# Antibody variants against a RelE/ParE family toxin

The target is a type II toxin-antitoxin system RelE/ParE family toxin from Flavobacteriaceae.

Target sequence: MSFLMKFSNESKLDLIEANTYYLAVSQELSAKFKLDVSETIDRITMNPEHFLKRYRHIKIVFTKVFPFGVHYLVEGDTVFIQRIMHQKRLYQ

Starting antibody Fv, numbered sequentially along each chain: VH: QVQLVQSGAEVKKPGASVKVSCKASGYLEIDAAINWMRQAPGQGLEWMGWINIPTGLTKYADKFQGRVTFTLDTSISTAYMELSRLRSDDTAVYYCAREKLLMFAFDYWGQGTLVTVSS VL: DVVMTQSPLSLPVTLGQPASISCRSSQSFSDRSSKLYIHWYLQKPGQSPQLLIYKLSKRASGVPDRFSGSGSGTDFTLKISRVEAEDVGVYYCMQYLYSPYTFGQGTKLEIK

Structure prediction before any mutation:
């Protein structure tokens, strides 16, 4: 059974901002982006302890097609999505 | 739990307009879009379009382009659908539904609003 | 427009027996990702539609495990392993990839 999942307010805004950028290009690109994020979160919730820690118990898994990192932590049976950040912003 | 509560039934004459409200209540998780559908008597479901809640961007099915307008009043968590130049074949139950973030589907639907267009 | 064609349109079933509803699309959903835009809704008598299956095969909250969805390409199937009285209603498949988003014409499930 996969873990429960919740978004932080910051990660919701991150996703909305990124999707708005892709939607301005096309509906198809927006659909592909959203699916890439969704599949990445599915991989996380299936095995949240599999991935390496990056800092302060935060783990980061990258989307397969788009250049985004999904930052999360796990408490109990729940995955808390903290941020969804473009790879370029990770070094700032 | 999220609930979508729509405005009451309306009777309109051909050529008029109708504005249906859809108020979200409970804990707000409507972070992506409100979609609008309709169902004519004895018929199936027809998608009319969506409005993106965070941005206010809209997408209308081509069939309704130029006759339908979606708006938001985020201060009261309410979406509106206005359909103008009504015809008798616009008689239907109109539904709003939430598209939850990354779900790609409509997990909560309003109770429906019957709009009857008759002379 | 993508046409979603359901069969049968009327489905009388004996309580406790399995049921199967077919949905065929006019466009292919052949890659792994595109078929995740296939969903199923149930409209019980006198009620609004409710989400039953989303992303091809995931059950919505509160949906019993006797419901399952599958398929690929142009052919999608909803199965009920053992029909119960509460399953009566009209079932709709839906695609949410190609605008305008479209529903099947519905399959009315009845207990005979």
């Amino acid at each position: 059974m996969s873990f429960l999942m919740k978004f932080s307010n910051e990660s919701k805004l991150d996703l909305i901002e990124a999707n708005t950028y892709y939607l301005a290009v096309s509906q198809e690109l927006s659909a592909k982006f959203k699916l890439d994020v969704s599949e990445t979160i599915d991989r996380i919730t299936m095995n949240p302890e599999h991935f390496l820690k990056r800092y302060r118990h935060i783990k980061i898994v990258f989307t397969k097609v788009f250049p985004f990192g999904v930052h999360y932590l796990v408490e109990g049976d729940t995955v808390f999505i903290q941020r969804i950040m473009h790879q370029k912003r990770l070094y700032q | 739990q999220v609930q979508l509560v729509q405005s009451g039934a309306e009777v309109k004459k051909p050529g008029a307009s109708v504005k249906v409200s859809c108020k979200a209540s409970g804990y707000l998780e409507i972070d992506a879009a409100i979609n609008w559908m309709r169902q004519a008597p004895g018929q199936g479901l027809e998608w009319m379009g969506w409005i993106n809640i965070p941005t206010g961007l809209t997408k209308y099915a081509d069939k309704f382009q130029g006759r339908v307008t979606f708006t938001l009043d985020t201060s009261i968590s309410t979406a509106y659908m206005e359909l103008s130049r009504l015809r008798s074949d616009d008689t239907a139950v109109y539904y709003c539904a939430r598209e939850k973030l990354l779900m790609f589907a409509f997990d909560y639907w309003g109770q429906g609003t019957l709009v009857t267009v008759s002379s | 427009d993508v046409v979603m064609t359901q069969s049968p349109l009327s489905l009388p079933v004996t309580l406790g027996q399995p049921a199967s509803i077919s949905c065929r699309s006019s466009q292919s959903f052949s890659d792994r990702s595109s078929k995740l835009y296939i969903h199923w809704y149930l409209q019980k008598p006198g009620q609004s539609p409710q989400l039953l299956i989303y992303k091809l095969s995931k059950r919505a909250s509160g949906v019993p495990d006797r419901f399952s969805g599958s398929g690929s390409g142009t052919d999608f199937t909803l199965k009920i392993s053992r029909v119960e009285a509460e399953d009566v209603g009209v079932y709709y498949c839906m695609q949410y990839l190609y605008s305008p988003y479209t529903f099947g014409q519905g399959t009315k499930l009845e207990i005979k």

All structures and binding outcomes here are computed predictions, not experimental measurements.

## Design 1: light Y96→T

Q: What does threonine do at light 96?

A: Predicted affinity falls. The tyrosine has no stable target contact, yet the variant cannot be placed reliably. The contacts do not explain the loss.

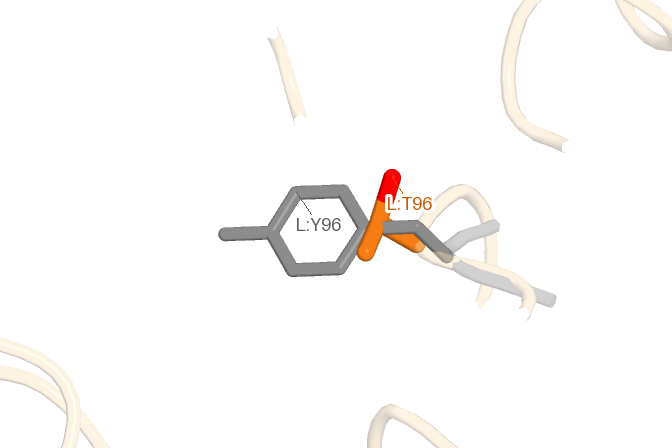
Light Y96→T, old side chain gray and new orange, with no target residue (blue in other close-ups) near enough to draw. Only one of the repeated predictions is pictured each time, with dashes for its possible hydrogen bonds; the text follows the consensus of the predictions, so the two can differ.

## Design 2: heavy L102→Y / light K55→S

Q: How does the starting design take this pair?

A: It becomes a poorer predicted binder, with no dependable binding geometry. Heavy L102 sits against target F7, L15, K34, V37 and S38, while light K55 hydrogen-bonds to that serine. Crowding by tyrosine, loss of lysine's reach, or both could be responsible.

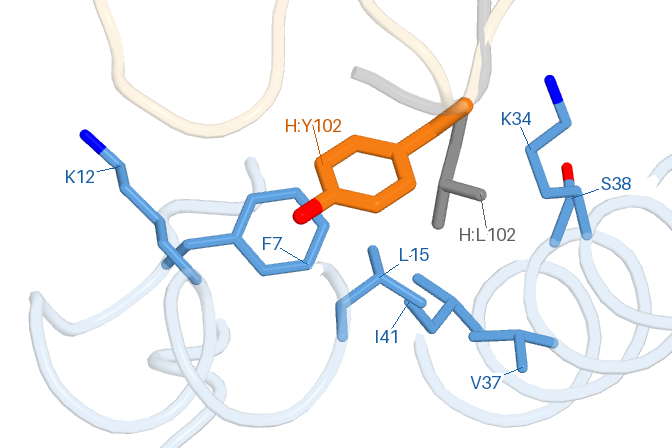
Heavy L102→Y, overlaid on the earlier pose, among target F7, L15, K34, V37 and S38.

## Design 3: heavy F104→L

Q: What if leucine replaces this aromatic ring?

A: Predicted affinity rises sharply, making this the current lead. Leucine keeps phenylalanine's packing against target K34 and L35 but leaves S38. Hydrogen bonds appear between the heavy L102 backbone and target S38, heavy W50 and target Q27, and light Y37 and the target K32 backbone, although light S33 eases away from target L35. The smaller side chain may let neighboring loops settle closer.

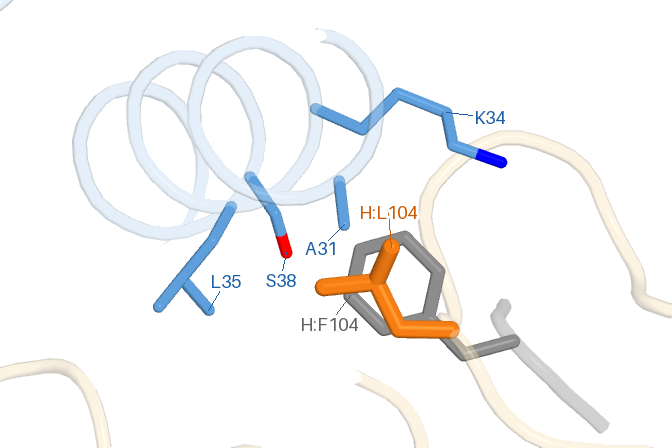
Heavy F104→L beside target A31, K34, L35 and S38.

## Design 4: light Y96→T

Q: How does this threonine fare alongside heavy L104?

A: Predicted affinity falls steeply, and the complex becomes uncertain. In the current lead, light Y96 hydrogen-bonds to target K34, which threonine is probably too short to reach. That bond cannot explain Design 1, however.

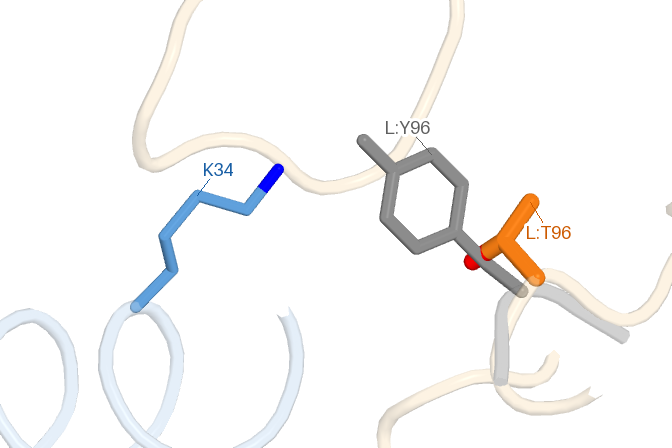
Light Y96→T near target K34.

## Design 5: light Y96→S

Q: And serine at the same position?

A: This is a much poorer predicted binder, without a reliable pose. Serine also carries a hydroxyl, so tyrosine's length or bulk seems to matter in this setting.

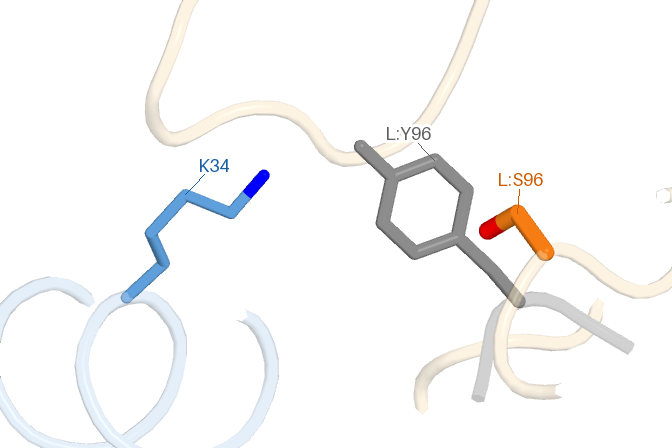
Light Y96→S near target K34.

## Design 6: light Y37→A

Q: What follows from trimming this tyrosine to alanine?

A: Predicted affinity holds about level, and the change is not kept. Tyrosine packs against target A31 and L35 and hydrogen-bonds to the backbone of A31 and K32; alanine only grazes L35. Gains elsewhere, including a salt bridge between light D31 and target K32, may offset the losses.

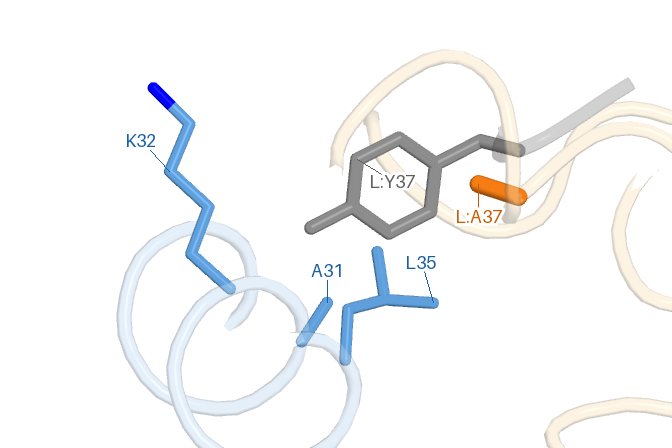
Light Y37→A beside target A31, K32 and L35.

## Design 7: light S33→L / light Y96→T

Q: What happens when a leucine at light 33 accompanies the threonine?

A: Predicted affinity falls a long way. Light S33 only brushes target L35, light Y96 bonds to target K34, and neither replacement can be located with confidence. The threonine alone does similar damage, so leucine's effect cannot be read here.

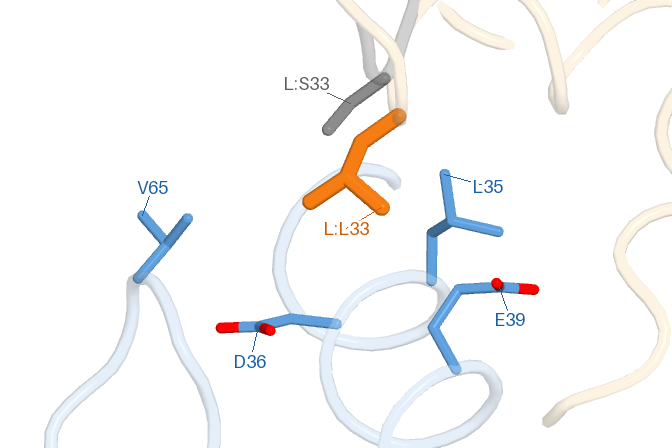
Light S33→L with target L35, D36, E39 and V65.

## Design 8: heavy D31→Y

Q: How does a ring compare with aspartate here?

A: Predicted affinity is essentially unchanged, so the current lead stays. Tyrosine rests against target K12 and I16, which aspartate scarcely reaches, while light L97 loses its packing with target E28. More local contact need not improve the whole interface.

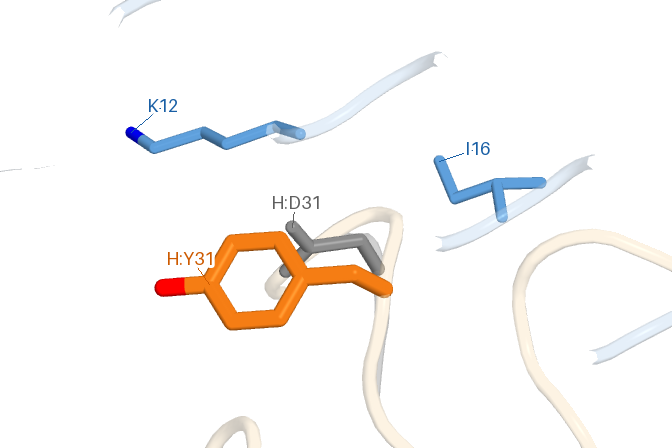
Heavy D31→Y beside target K12 and I16.

## Design 9: heavy L102→Y / light K55→D

Q: What comes of pairing this tyrosine with a charge reversal?

A: The result is a far poorer predicted binder with no trustworthy pose. In the current lead, light K55 touches target L35, hydrogen-bonds to S38 and forms salt bridges with E39 and D42. Aspartate would probably repel those acids, and tyrosine may overfill the largely hydrophobic site of heavy L102. Their effects cannot be separated.

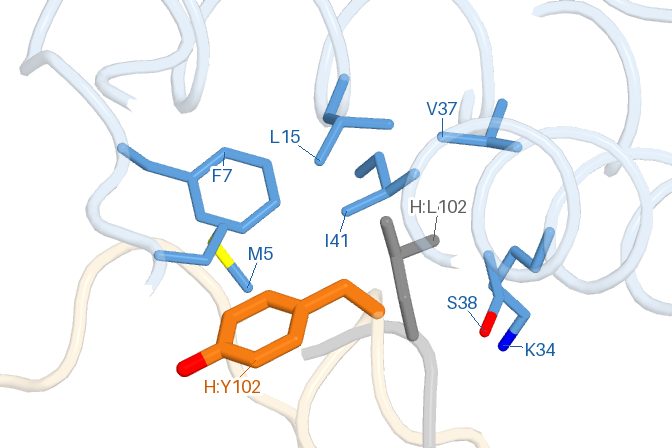
Heavy L102→Y among target F7, L15, K34, V37 and S38.

## Design 10: light Y37→W / light K55→W / light K58→Y

Q: How do large aromatic side chains fare at these positions?

A: Predicted affinity falls heavily, leaving the binding geometry unresolved. The changes remove both lysines' salt bridges to the target's E39 and D42 patch, along with the light Y37 hydroxyl. Lost charge pairing and added bulk are both plausible causes.

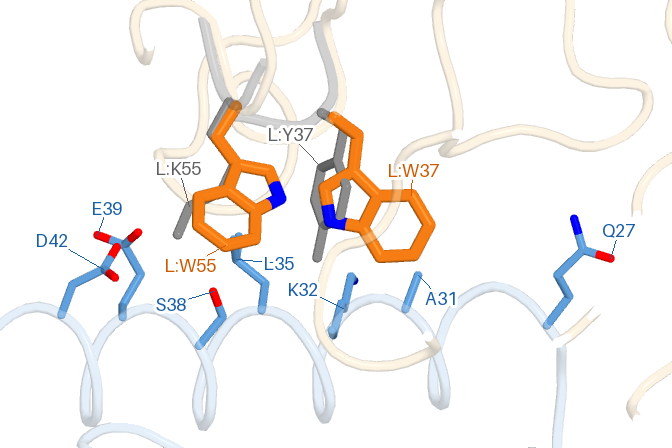
Light K55→W / light Y37→W, overlaid on the earlier pose, near target A31, K32, L35, S38, E39 and D42.

## Design 11: light K55→E / light K58→L / light Y101→T

Q: What if the lysines become glutamate and leucine, and light 101 shrinks?

A: This too is a much poorer predicted binder that cannot be positioned reliably. Glutamate would face target E39 and D42, leucine cannot form a salt bridge, and threonine may miss tyrosine's hydrogen bond to target Q27. Any of these could contribute.

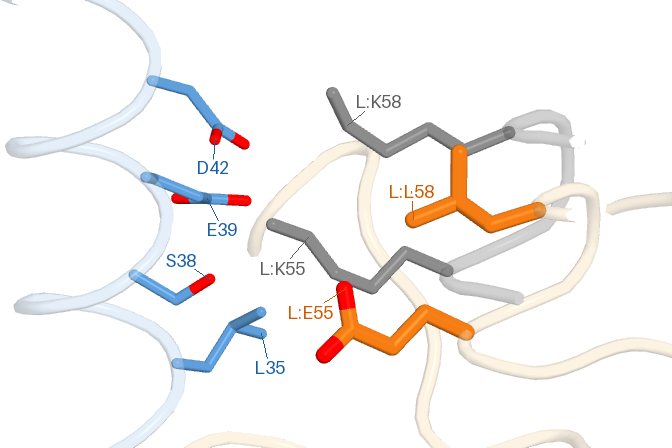
Light K55→E / light K58→L near target L35, S38, E39 and D42.

## Design 12: light S33→L / light Y37→A

Q: What do these two CDR-L1 changes do together?

A: Predicted affinity rises, and both join the current lead. Where serine only skims target L35, leucine nestles against K32, L35, D36 and V65. Alanine again makes little contact. Light D31 and R32 gain salt bridges to target K32 and D36 respectively, while light Y96 loses its bond to target K34. Since the alanine alone is neutral, leucine's larger nonpolar surface probably supplies the gain, though it may need the room alanine leaves.

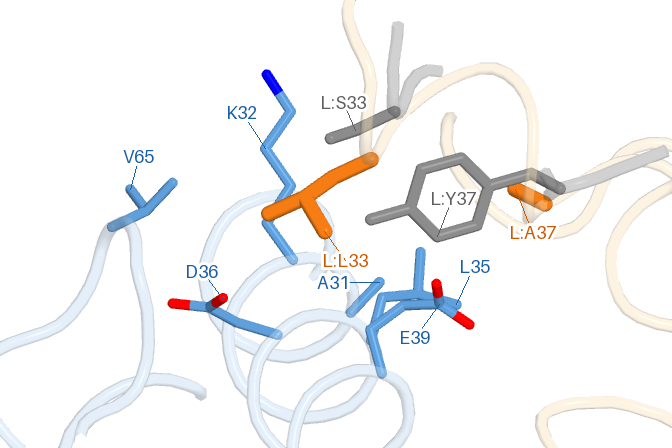
Light S33→L / light Y37→A with target A31, K32, L35, D36 and V65.

## Design 13: heavy E99→N / light L97→F

Q: What is the effect of removing a charge and adding a ring?

A: Predicted affinity barely moves, and neither change is kept. Asparagine gives up glutamate's salt bridge to target K34, while phenylalanine adds target A31 to leucine's contacts with E28 and K32. The two effects may cancel.

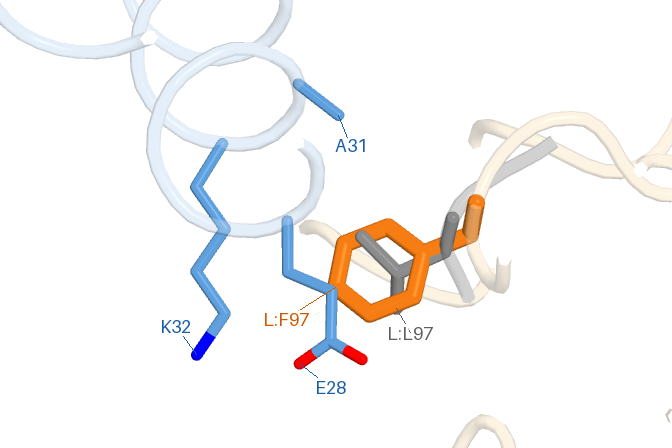
Light L97→F beside target E28, A31 and K32.

## Design 14: heavy D31→Q / heavy E99→Y / light K55→Y

Q: How do neutral, polar side chains compare with these charged ones?

A: They give a far poorer predicted binder. Heavy Q31 adds a hydrogen bond to the target K12 backbone, and heavy Y99 trades a salt bridge with target K34 for a hydrogen bond. Light Y55 still contacts target L35 and S38 but loses the bridges to E39 and D42. Hydrogen bonds apparently do not make up for the lost charge pairs.

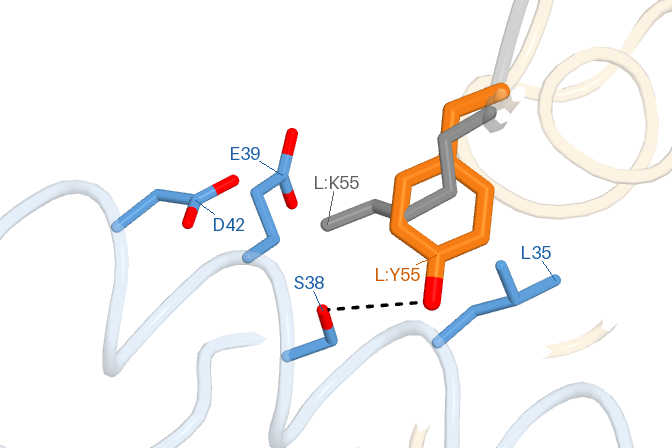
Light K55→Y near target L35, S38, E39 and D42.

## Design 15: heavy K59→E / heavy L102→G / heavy L104→R

Q: What happens when two CDR-H3 leucines change along with heavy K59?

A: Predicted affinity falls sharply, and no convincing complex emerges. Glycine removes the side chain lying against target F7, L15 and V37. Arginine would bring positive charge beside target K34, and glutamate replaces a lysine touching target Q27. Disrupted hydrophobic packing is a likely factor, but no change is isolated.

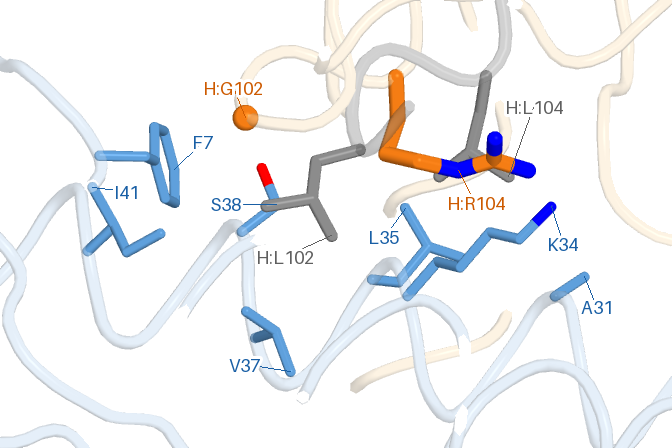
Heavy L102→G / heavy L104→R among target F7, A31, K34, L35, V37 and S38.

## Design 16: heavy P54→G / light R32→N / light Y96→T

Q: What results from smaller residues at these three positions?

A: This is a better predicted binder and becomes the current lead. Glycine loosens proline's contact with target I16, asparagine drops arginine's contacts with target D36 and K64, and heavy E99 loses its salt bridge. Meanwhile, heavy I30 gains packing against target L13 and I16, and light S99 against target Q27.

Light Y96 no longer bonds to target K34 in the preceding lead, which may make it easier to replace; threonine just brushes target Q27 and A31. Design 1 also lacks that bond, though, so the surrounding changes probably matter. The contacts do not clearly explain the gain.

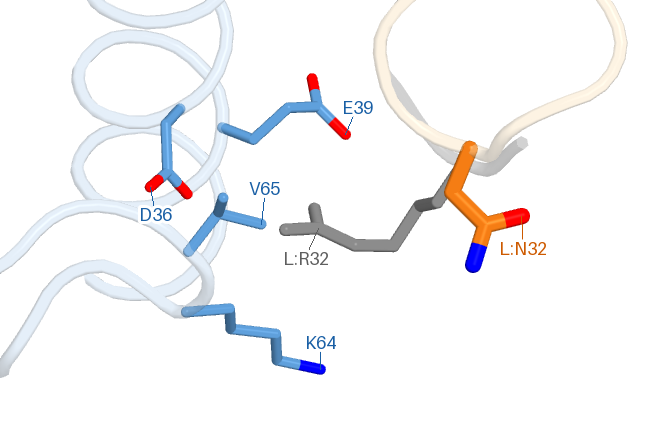
Light R32→N near target D36, E39, K64 and V65.

## The final design and what the target favors

Design 16 is the best overall and a far better predicted binder than the start. It carries heavy P54→G / heavy F104→L / light R32→N / light S33→L / light Y37→A / light Y96→T.

Final sequence: VH: QVQLVQSGAEVKKPGASVKVSCKASGYLEIDAAINWMRQAPGQGLEWMGWINIGTGLTKYADKFQGRVTFTLDTSISTAYMELSRLRSDDTAVYYCAREKLLMLAFDYWGQGTLVTVSS VL: DVVMTQSPLSLPVTLGQPASISCRSSQSFSDNLSKLAIHWYLQKPGQSPQLLIYKLSKRASGVPDRFSGSGSGTDFTLKISRVEAEDVGVYYCMQTLYSPYTFGQGTKLEIK

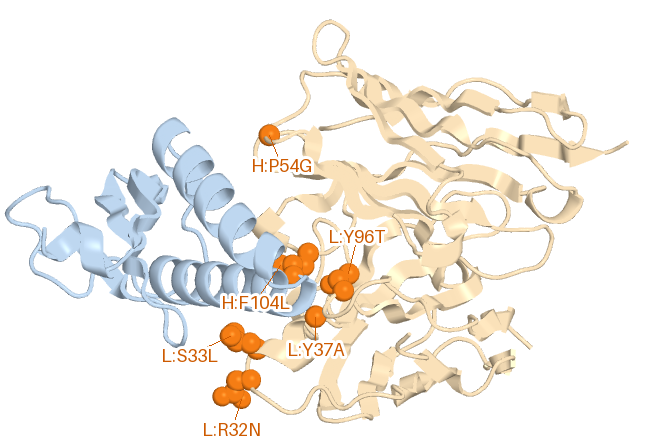
The whole final complex, target pale blue and binder pale orange, with side chains that differ from the start as orange spheres.

The predictions favor medium-sized aliphatic side chains along the target's helices. Heavy L102 meets target F7, L15 and V37, heavy L104 meets target A31, K34 and L35, and light L33, paired with a small light A37, covers target L35 and V65. Heavy I30, W50 and L101 extend this packing across the target helix running from K12 to L23.

Around that core, the predictions favor complementary charges: light K55 facing target E39 and D42, light K58 facing target D42, and light D31 facing target K32.

They disfavor phenylalanine relative to leucine at heavy 104. Designs that replace heavy L102 or either of those light-chain lysines also do worse, although that evidence comes only from combined changes. Light 96 depends on its surroundings, so a change there is best judged afresh in each new lead.